Designing a minibinder for tubulin-specific chaperone A

The starting design is a 66-residue minibinder whose two helices lie against a mostly helical surface of tubulin-specific chaperone A from Saccharomycetaceae. All structures and binding changes described here are computed, and none is confirmed by measurement.

Target: MAPTQLEIKVRALQRLVKEEKYYINELEEQKAHIERLKQDPQIDQYDLKKQVEVMEDTKRLLPKFYEKVEQFFADLSNFVKEYQGEEDLTEAKKALESAKVVLDKNKSA

Starting design: NPEEQIEDLLIELENLFEMLADIIERARRAAAQGGDPERFRYYKHRIYELLHDIEEVLEDIEEVLQ

The two are predicted to dock like this:
Amino acid sequence: MAPTQLEIKVRALQRLVKEEKYYINELEEQKAHIERLKQDPQIDQYDLKKQVEVMEDTKRLLPKFYEKVEQFFADLSNFVKEYQGEEDLTEAKKALESAKVVLDKNKSA
Amino acid sequence: NPEEQIEDLLIELENLFEMLADIIERARRAAAQGGDPERFRYYKHRIYELLHDIEEVLEDIEEVLQ
């Protein structure tokens, strides 16, 4: 059975919100790894610098990613505002709320 | 209307390929730090999830066109 436009837009935004969690978890793991390396008195400073570069490269992907979240958030938000059909909007509103938390966090940083 | 559904599905599909490319790039950079089997399983799982999503979107497109 083909998905409705509402269902397509909701799952697309939900996927991005889930992906943000993966980005954050990955950055936290990279940061923790770097802190452990800093405490090793035998650490090669070149290797430590490389690990920091990997983390910074991951951070550089975030602005483009948050632009996508904002794009899909605006699209679903506008769709819901004009919606006159019979589908339940509960999941759409939950997805919008979750995405708003993600976007507000980025603006504070 | 089918034309709007197709447009939305194609936009979703394009974003899925972008997400897959980003995950592969992150996996490539992590591999330069040493081949950790647990980290490989993590990225493998992520890739399979996106491939499954891509398959579902393609099936949805075909269904709309019927």
């Amino acid at each position: 059975m083909a998905p409705t436009q509402l269902e397509i837009k909701v799952r697309a935004l939900q996927r991005l919100v889930k992906e943000e969690k993966y980005y954050i978890n990955e950055l936290e793991e990279q940061k923790a790894h770097i802190e452990r390396l800093k405490q090793d008195p035998q650490i090669d400073q070149y290797d430590l610098k490389k690990q920091v570069e990997v983390m910074e490269d991951t951070k550089r992907l975030l602005p483009k990613f948050y632009e996508k979240v904002e794009q899909f958030f605006a699209d679903l938000s506008n769709f819901v505002k004009e919606y006159q059909g019979e589908e339940d909007l509960t999941e759409a509103k939950k997805a919008l709320e979750s995405a708003k938390v993600v976007l507000d966090k980025n603006k504070s940083a | 209307n089918p034309e709007e559904q197709i447009e939305d599905l194609l936009i979703e599909l394009e974003n899925l390929f972008e997400m897959l490319a980003d995950i592969i790039e992150r996996a490539r950079r992590a591999a330069a730090q040493g081949g950790d089997p647990e980290r490989f399983r993590y990225y493998k799982h992520r890739i399979y999830e996106l491939l499954h999503d891509i398959e579902e979107v393609l099936e949805d497109i075909e269904e709309v066109l019927q």

The binder's first helix runs from target P3 and I8, past R15 and F72, to D57 and Q51. Its second helix returns alongside target E26, Y22 and R15 to the target's N-terminus. Salt bridges dot both helices. Mutations always refer to the binder, and each variant is compared with the parent, the best design so far.

1. Where does the E25->F variant land relative to the parent? Result: Above it in predicted binding. The glutamate, on the first helix, has no lasting partner, whereas phenylalanine rests against target D57 and L61. Covering the leucine and removing a negative charge near the aspartate probably both help. Binder D22 also reaches target L61, although binder Q33 loses its hydrogen bond to target Q51. This variant becomes the parent.

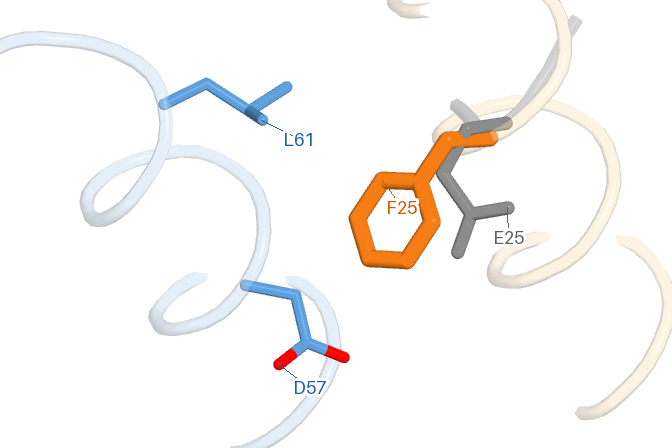
E25->F beside target D57 and L61, with the old side chain gray, the new one orange and target residues blue. Each close-up shows one of several predicted models, with close polar atoms joined by dashes; the text counts only contacts that most of the models share.

2. Does A27->L leave the binder binding better or worse than the parent? Result: Neither; predicted binding looks about equal. Neither side chain at this first-helix position keeps contact with the target, so the extra bulk seems to add nothing. The parent stays.

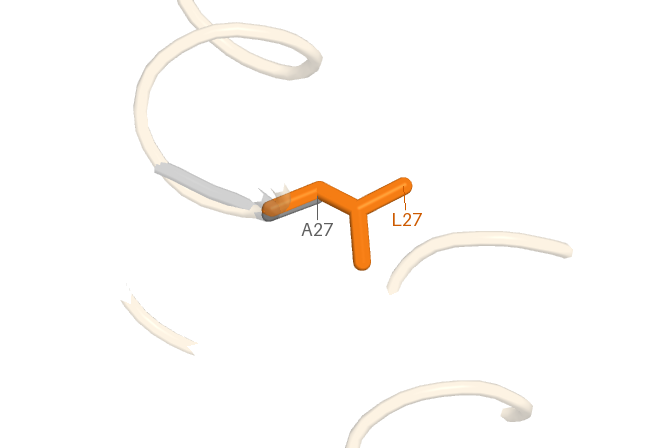
A27->L, with no target residue near enough to draw.

3. Does binding survive E12->K/R29->I/R39->Y/D53->R intact? Result: No, it is predicted to weaken sharply. In the parent, binder E12 forms salt bridges with target R11 and R15, binder D53 with target R15, and binder R29 with target D57. The variant cannot be placed reliably on the target. Losing those pairs and bringing positive charges toward arginines is a plausible cause, but no mutation is isolated. The parent is kept.

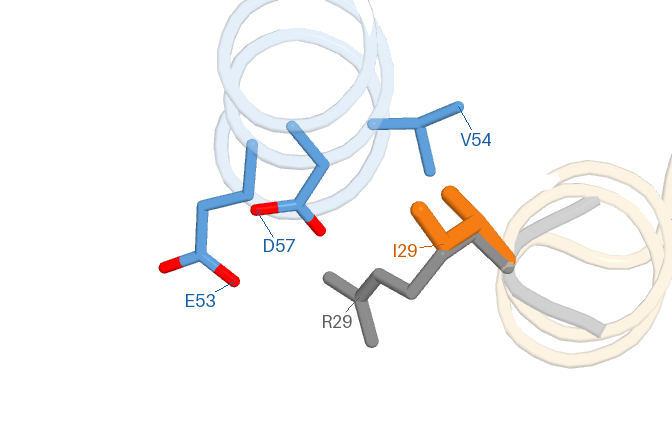
R29->I near target E53, V54 and D57, with the variant overlaid on the parent's pose.

4. Where does Q5->R/E12->F/Q33->A/L50->N land relative to the parent? Result: Above it in predicted binding. Binder R5 keeps the hydrogen bond to the backbone of target P3 and now lies along target T4, Q5 and I8. Binder F12 gives up the glutamate's salt bridges but covers target R11, A12 and R15, whose hydrocarbon portions can suit a ring. Binder A33 still meets target K50 and makes a backbone hydrogen bond with target Q51, while binder N50 only grazes target R15. Broader contact may explain the gain, though the credit belongs to the set. All four mutations carry forward.

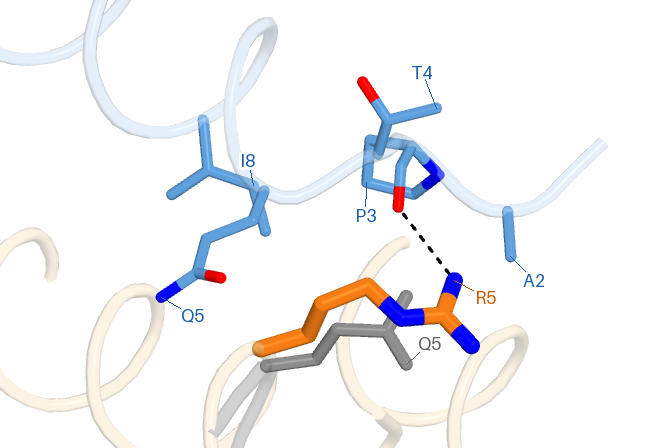
Q5->R beside target A2, P3, T4, Q5 and I8.

5. Is binding better or worse after F25->V/R26->N/E56->W/E63->V? Result: Far worse, by prediction. The parent's R26 bridges to target E19 and E26, hydrogen-bonds to Y23 and lies against T58 and L61. Asparagine is probably too short to do the same, and it has no charge. The binder also gives up its F25 ring and the E63 side chain that bonds to the backbone of target M1 and A2. No dependable pose emerges to separate these losses, and the parent stays.

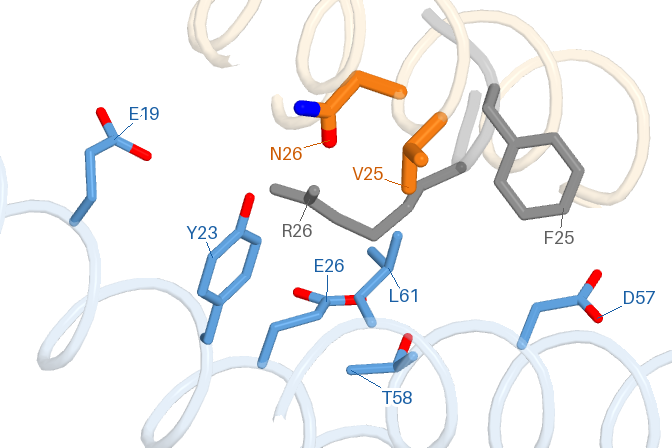
R26->N and F25->V with target E19, Y23, E26, D57, T58 and L61.

6. Does binding survive I23->M intact? Result: Yes, it is predicted to hold about level. Isoleucine on the first helix skims target E19, and methionine skims both E19 and R15. Elsewhere, a new hydrogen bond to target R15 may offset lost salt bridges to target E19 and K18. The mutation is not kept.

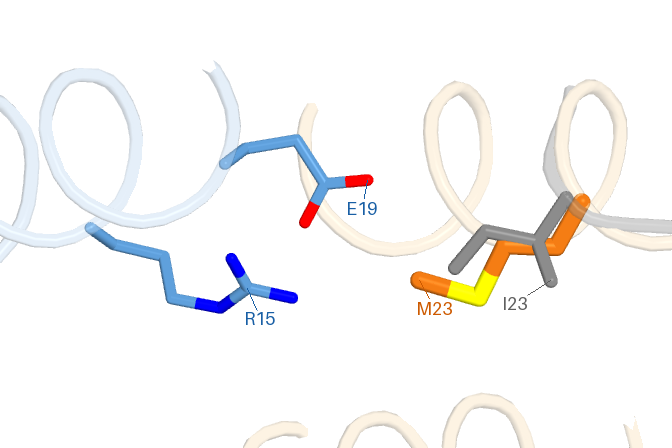
I23->M beside target R15 and E19.

7. Where does Y43->F land relative to the parent? Result: On par in predicted binding. This second-helix ring still leans on target E26, but without the hydroxyl it cannot hydrogen-bond there. That bond appears dispensable. The parent keeps its tyrosine.

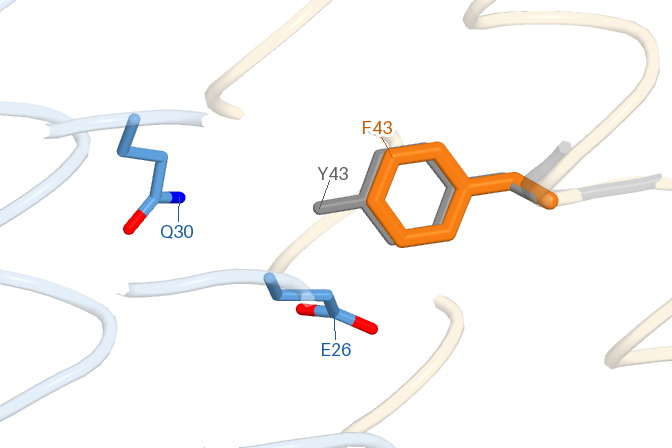
Y43->F beside target E26 and Q30.

8. Does F12->K leave binding better or worse? Result: Neither; the prediction is about equal. Lysine keeps contact with target A12 but not R11 or R15, and binder D60 loses its salt bridge to target R11. The contacts do not explain why this costs so little, but the ring seems unnecessary for the gain in variant 4. The parent is unchanged.

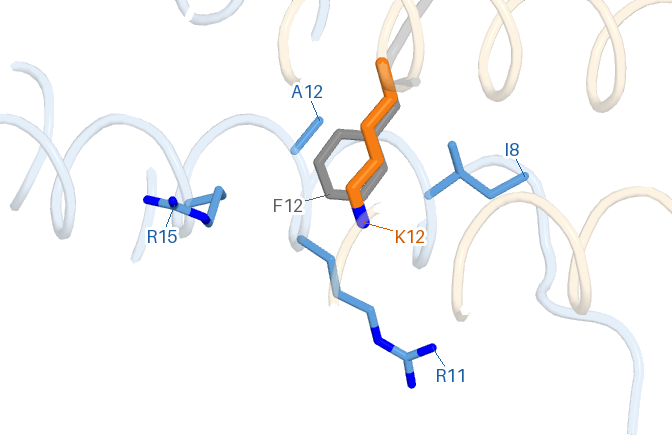
F12->K among target I8, R11, A12 and R15.

9. Does binding survive R46->L intact? Result: Yes, essentially intact in the prediction. The second-helix arginine pairs with target E19 and rests on Y22, but also sits near the positive target R15. Leucine keeps only the tyrosine contact, so losing an attraction and a repulsion together may even out. The parent stays.

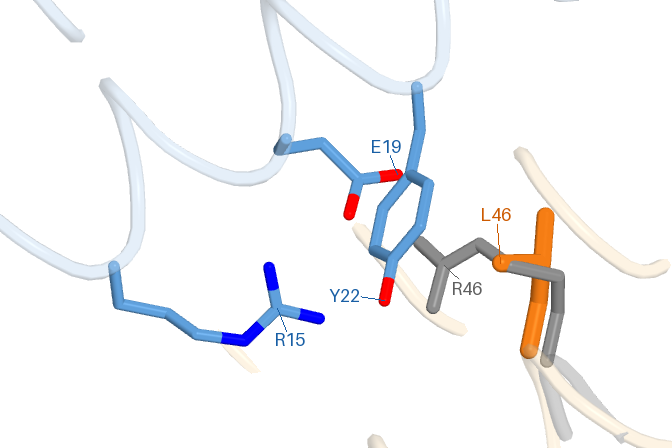
R46->L beside target R15, E19 and Y22.

10. Where does F25->R/R26->Y/R46->N/E63->L land relative to the parent? Result: Far below it in predicted binding. The binder shifts. Its R25 meets target L61 but not D57, its Y26 only brushes target Y22 and E26, and its N46 has no stable partner. Binder L63 touches target P3 in place of the glutamate's hydrogen bonds to target M1 and A2. Losing polar anchors on both helices probably contributes, and the variant is dropped.

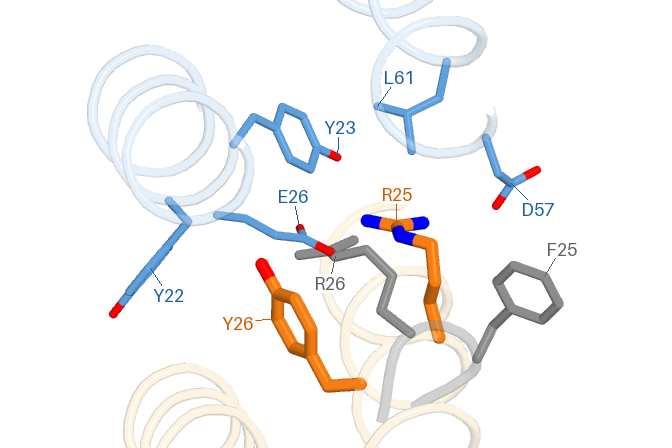
R26->Y and F25->R with target Y22, Y23, E26, D57 and L61, the parent overlaid on the variant's pose.

11. Is binding better or worse with E4->Q? Result: Neither; computed binding is much the same. Both side chains, near the start of the first helix, make only glancing contact with target Q5, so the charge seems to matter little. The parent stays.

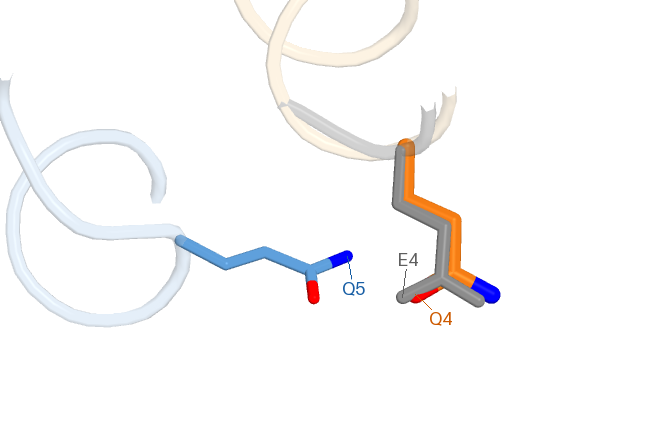
E4->Q beside target Q5.

12. Does binding survive L16->Y/M19->L/R26->K/Y42->T intact? Result: No, predicted binding falls steeply. Binder K26 retains the salt bridge to target E26 but loses the arginine's links to target E19 and Y23, perhaps because one amine cannot serve as many partners as a guanidinium group. Binder T42 lets go of target E26. Binder Y16 and L19 keep their predecessors' contacts, with L19 adding target F65, yet retained contacts do not prove a mutation harmless. None carries forward.

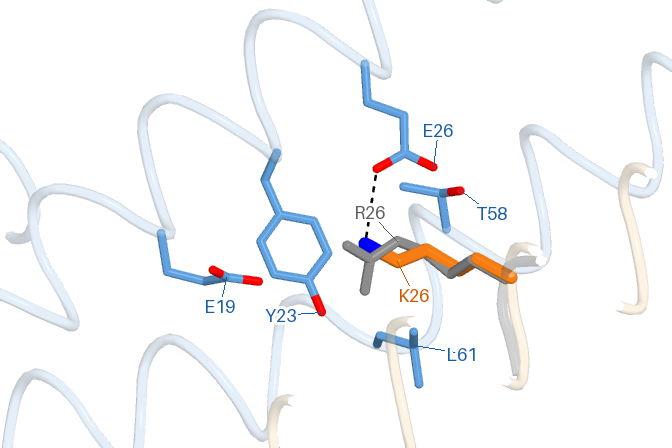
R26->K among target E19, Y23, E26, T58 and L61.

13. Where does N15->M/R26->Q/Y43->W/R46->A land relative to the parent? Result: Below it in predicted binding. Binder M15 adds target R15 and L16 to its F72 contact, and binder W43 spreads onto target Y22 and Y23 while still bonding to E26. However, binder Q26 only grazes the target, and binder A46 keeps just target Y22. The added nonpolar contact apparently fails to repay the lost salt bridges, and the parent stays.

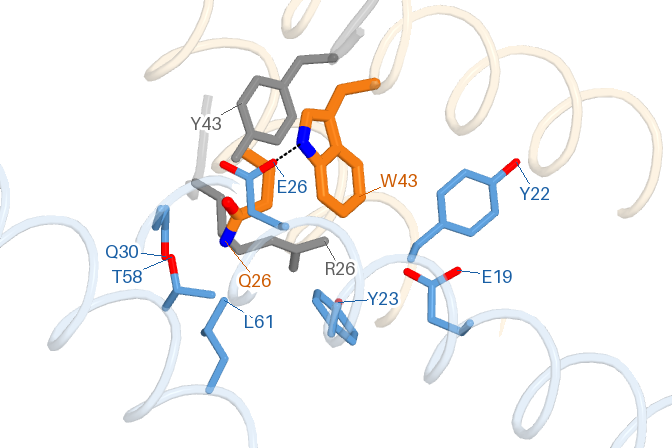
R26->Q and Y43->W with target E19, Y22, Y23, E26, Q30, T58 and L61.

14. Does I6->V/R26->Q/Y43->W/R46->A leave binding better or worse? Result: Much worse than the parent, by prediction. Both binder arginines that pair with target E19 are again removed, and this time the pose is unresolved. Binder I6 has no lasting target contact in the parent. Binder M15 may have cushioned the previous variant, or valine may unsettle the first helix; the comparison cannot tell which. The variant is set aside.

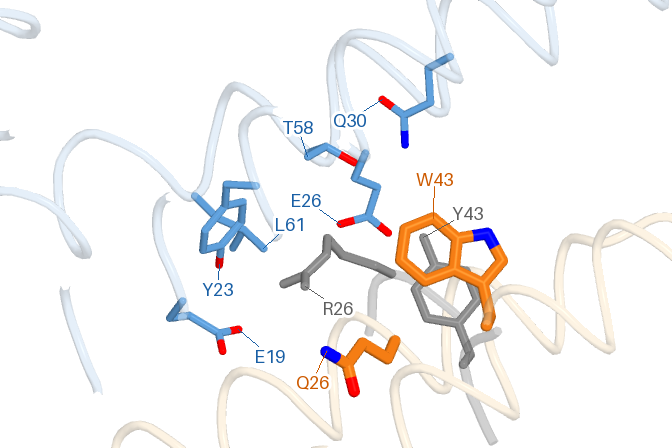
R26->Q and Y43->W with target E19, Y23, E26, Q30, T58 and L61, the variant overlaid on the parent's pose.

15. Does binding survive R46->K intact? Result: Yes, it is expected to stay about the same. Lysine remains against target Y22 without bridging to target E19. Together with the leucine variant, this suggests that the salt bridge from this position is optional. The parent keeps arginine.

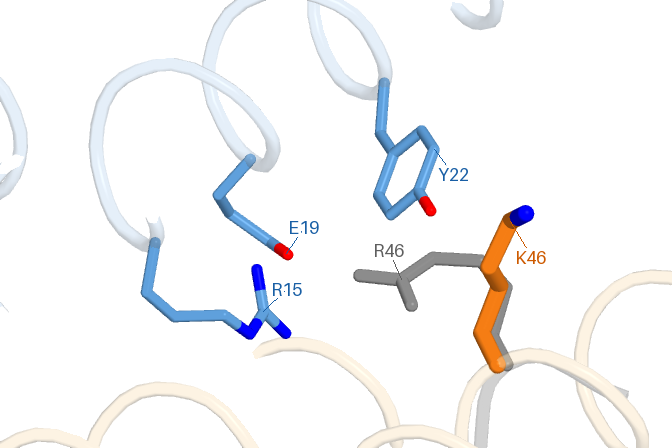
R46->K beside target R15, E19 and Y22.

16. Where does E18->K/R39->I/E49->S/V64->R land relative to the parent? Result: Far below it in predicted binding. Binder K18 puts a like charge by target K68, where glutamate made a salt bridge. On the second helix, binder S49 reduces a salt bridge with target K18 to a hydrogen bond and loses target Y22. Binder I39 loses the bond to target Q51, and binder R64 finds no partner. Poorer charge matching is a likely cause, though no single mutation can be blamed. The parent stays.

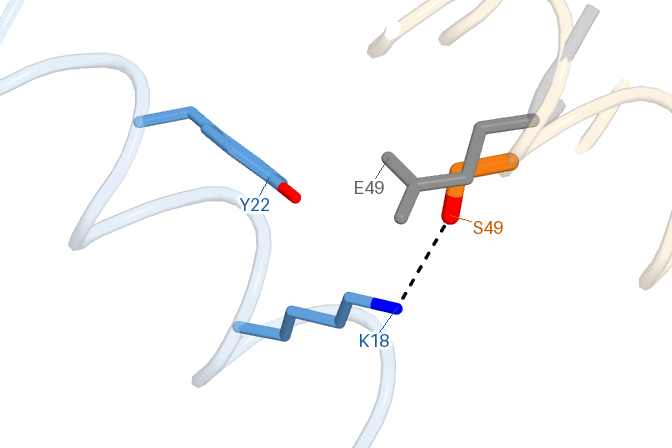
E49->S beside target K18 and Y22.

17. Is binding better or worse with R26->M? Result: Far worse in the prediction. Methionine offers a long, flexible chain, but cannot replace arginine's salt bridges to target E19 and E26 and is a poor hydrogen-bond partner for Y23. The model finds no convincing placement. This lone mutation suggests that the polar network matters greatly, and may account for much of the earlier losses involving binder position 26. Arginine is retained.

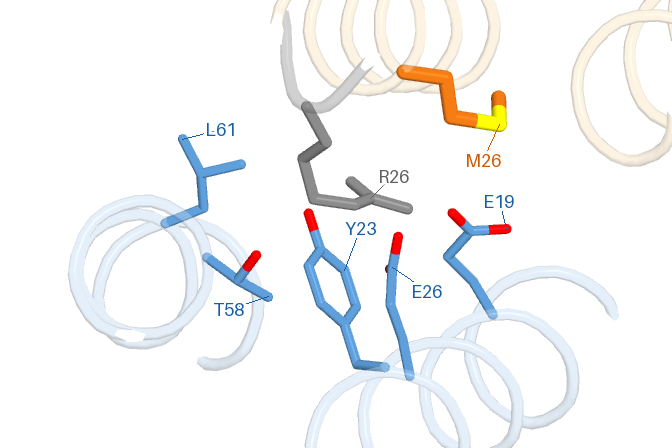
R26->M with target E19, Y23, E26, T58 and L61, the variant overlaid on the parent's pose.

18. Does binding survive A32->K intact? Result: Yes, modelled binding hardly moves. Near the end of the first helix, either side chain only skirts target K50, so the lysine can probably keep its charge clear. The parent is unchanged.

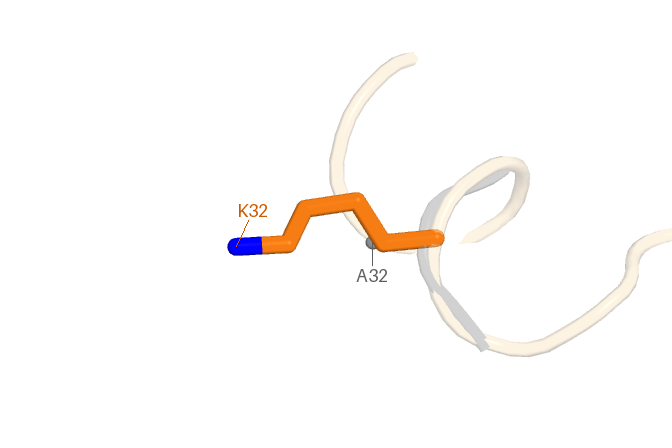
A32->K, with no target residue near enough to draw.

19. Where does M19->L land relative to the parent? Result: Far below it in predicted binding. Methionine, midway along the first helix, nestles against target R15, L16 and E19, while the leucine variant has no trustworthy pose. An unbranched, flexible chain may fit better here. Leucine does make those contacts in variant 12, which also fares badly, so contacts alone do not explain the loss. The parent stays.

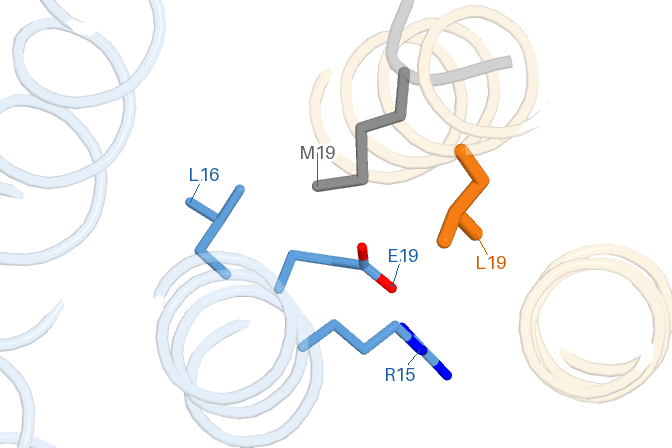
M19->L beside target R15, L16 and E19.

The best design overall is variant 4, which carries Q5->R/E12->F/E25->F/Q33->A/L50->N. It is predicted to bind better than the start, and its interface is modelled with confidence.

Final design: NPEERIEDLLIFLENLFEMLADIIFRARRAAAAGGDPERFRYYKHRIYENLHDIEEVLEDIEEVLQ

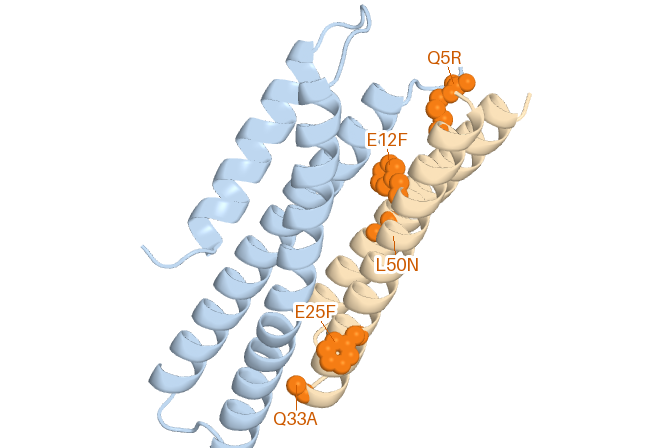
The final complex, with the target pale blue, the binder pale orange and side chains that differ from the start as orange spheres.

The predictions favor a binder anchored by its first helix: arginine at position 26 to engage target E19, Y23 and E26, methionine at 19 against target R15 and L16, and phenylalanine at 25 over target D57 and L61. Single mutations support each choice. Binder R5, F12, A33 and N50 are favored only as a group, and lysine serves about as well at 12.

Around that core, the predictions appear to favor matched charges, with acidic binder residues at 18, 49 and 53 facing target K68, K18 and R15, and binder R29 facing target D57. Binder E63 may help hold the target's N-terminus. This evidence is less certain because it comes from combined mutations. Binder positions 4, 23, 27, 32, 43 and 46 tolerate the single changes tried, without gain. The changes to avoid are replacing binder R26, exchanging binder M19 even for the similar leucine and, more tentatively, turning the acids at binder positions 18 and 53 into positive residues.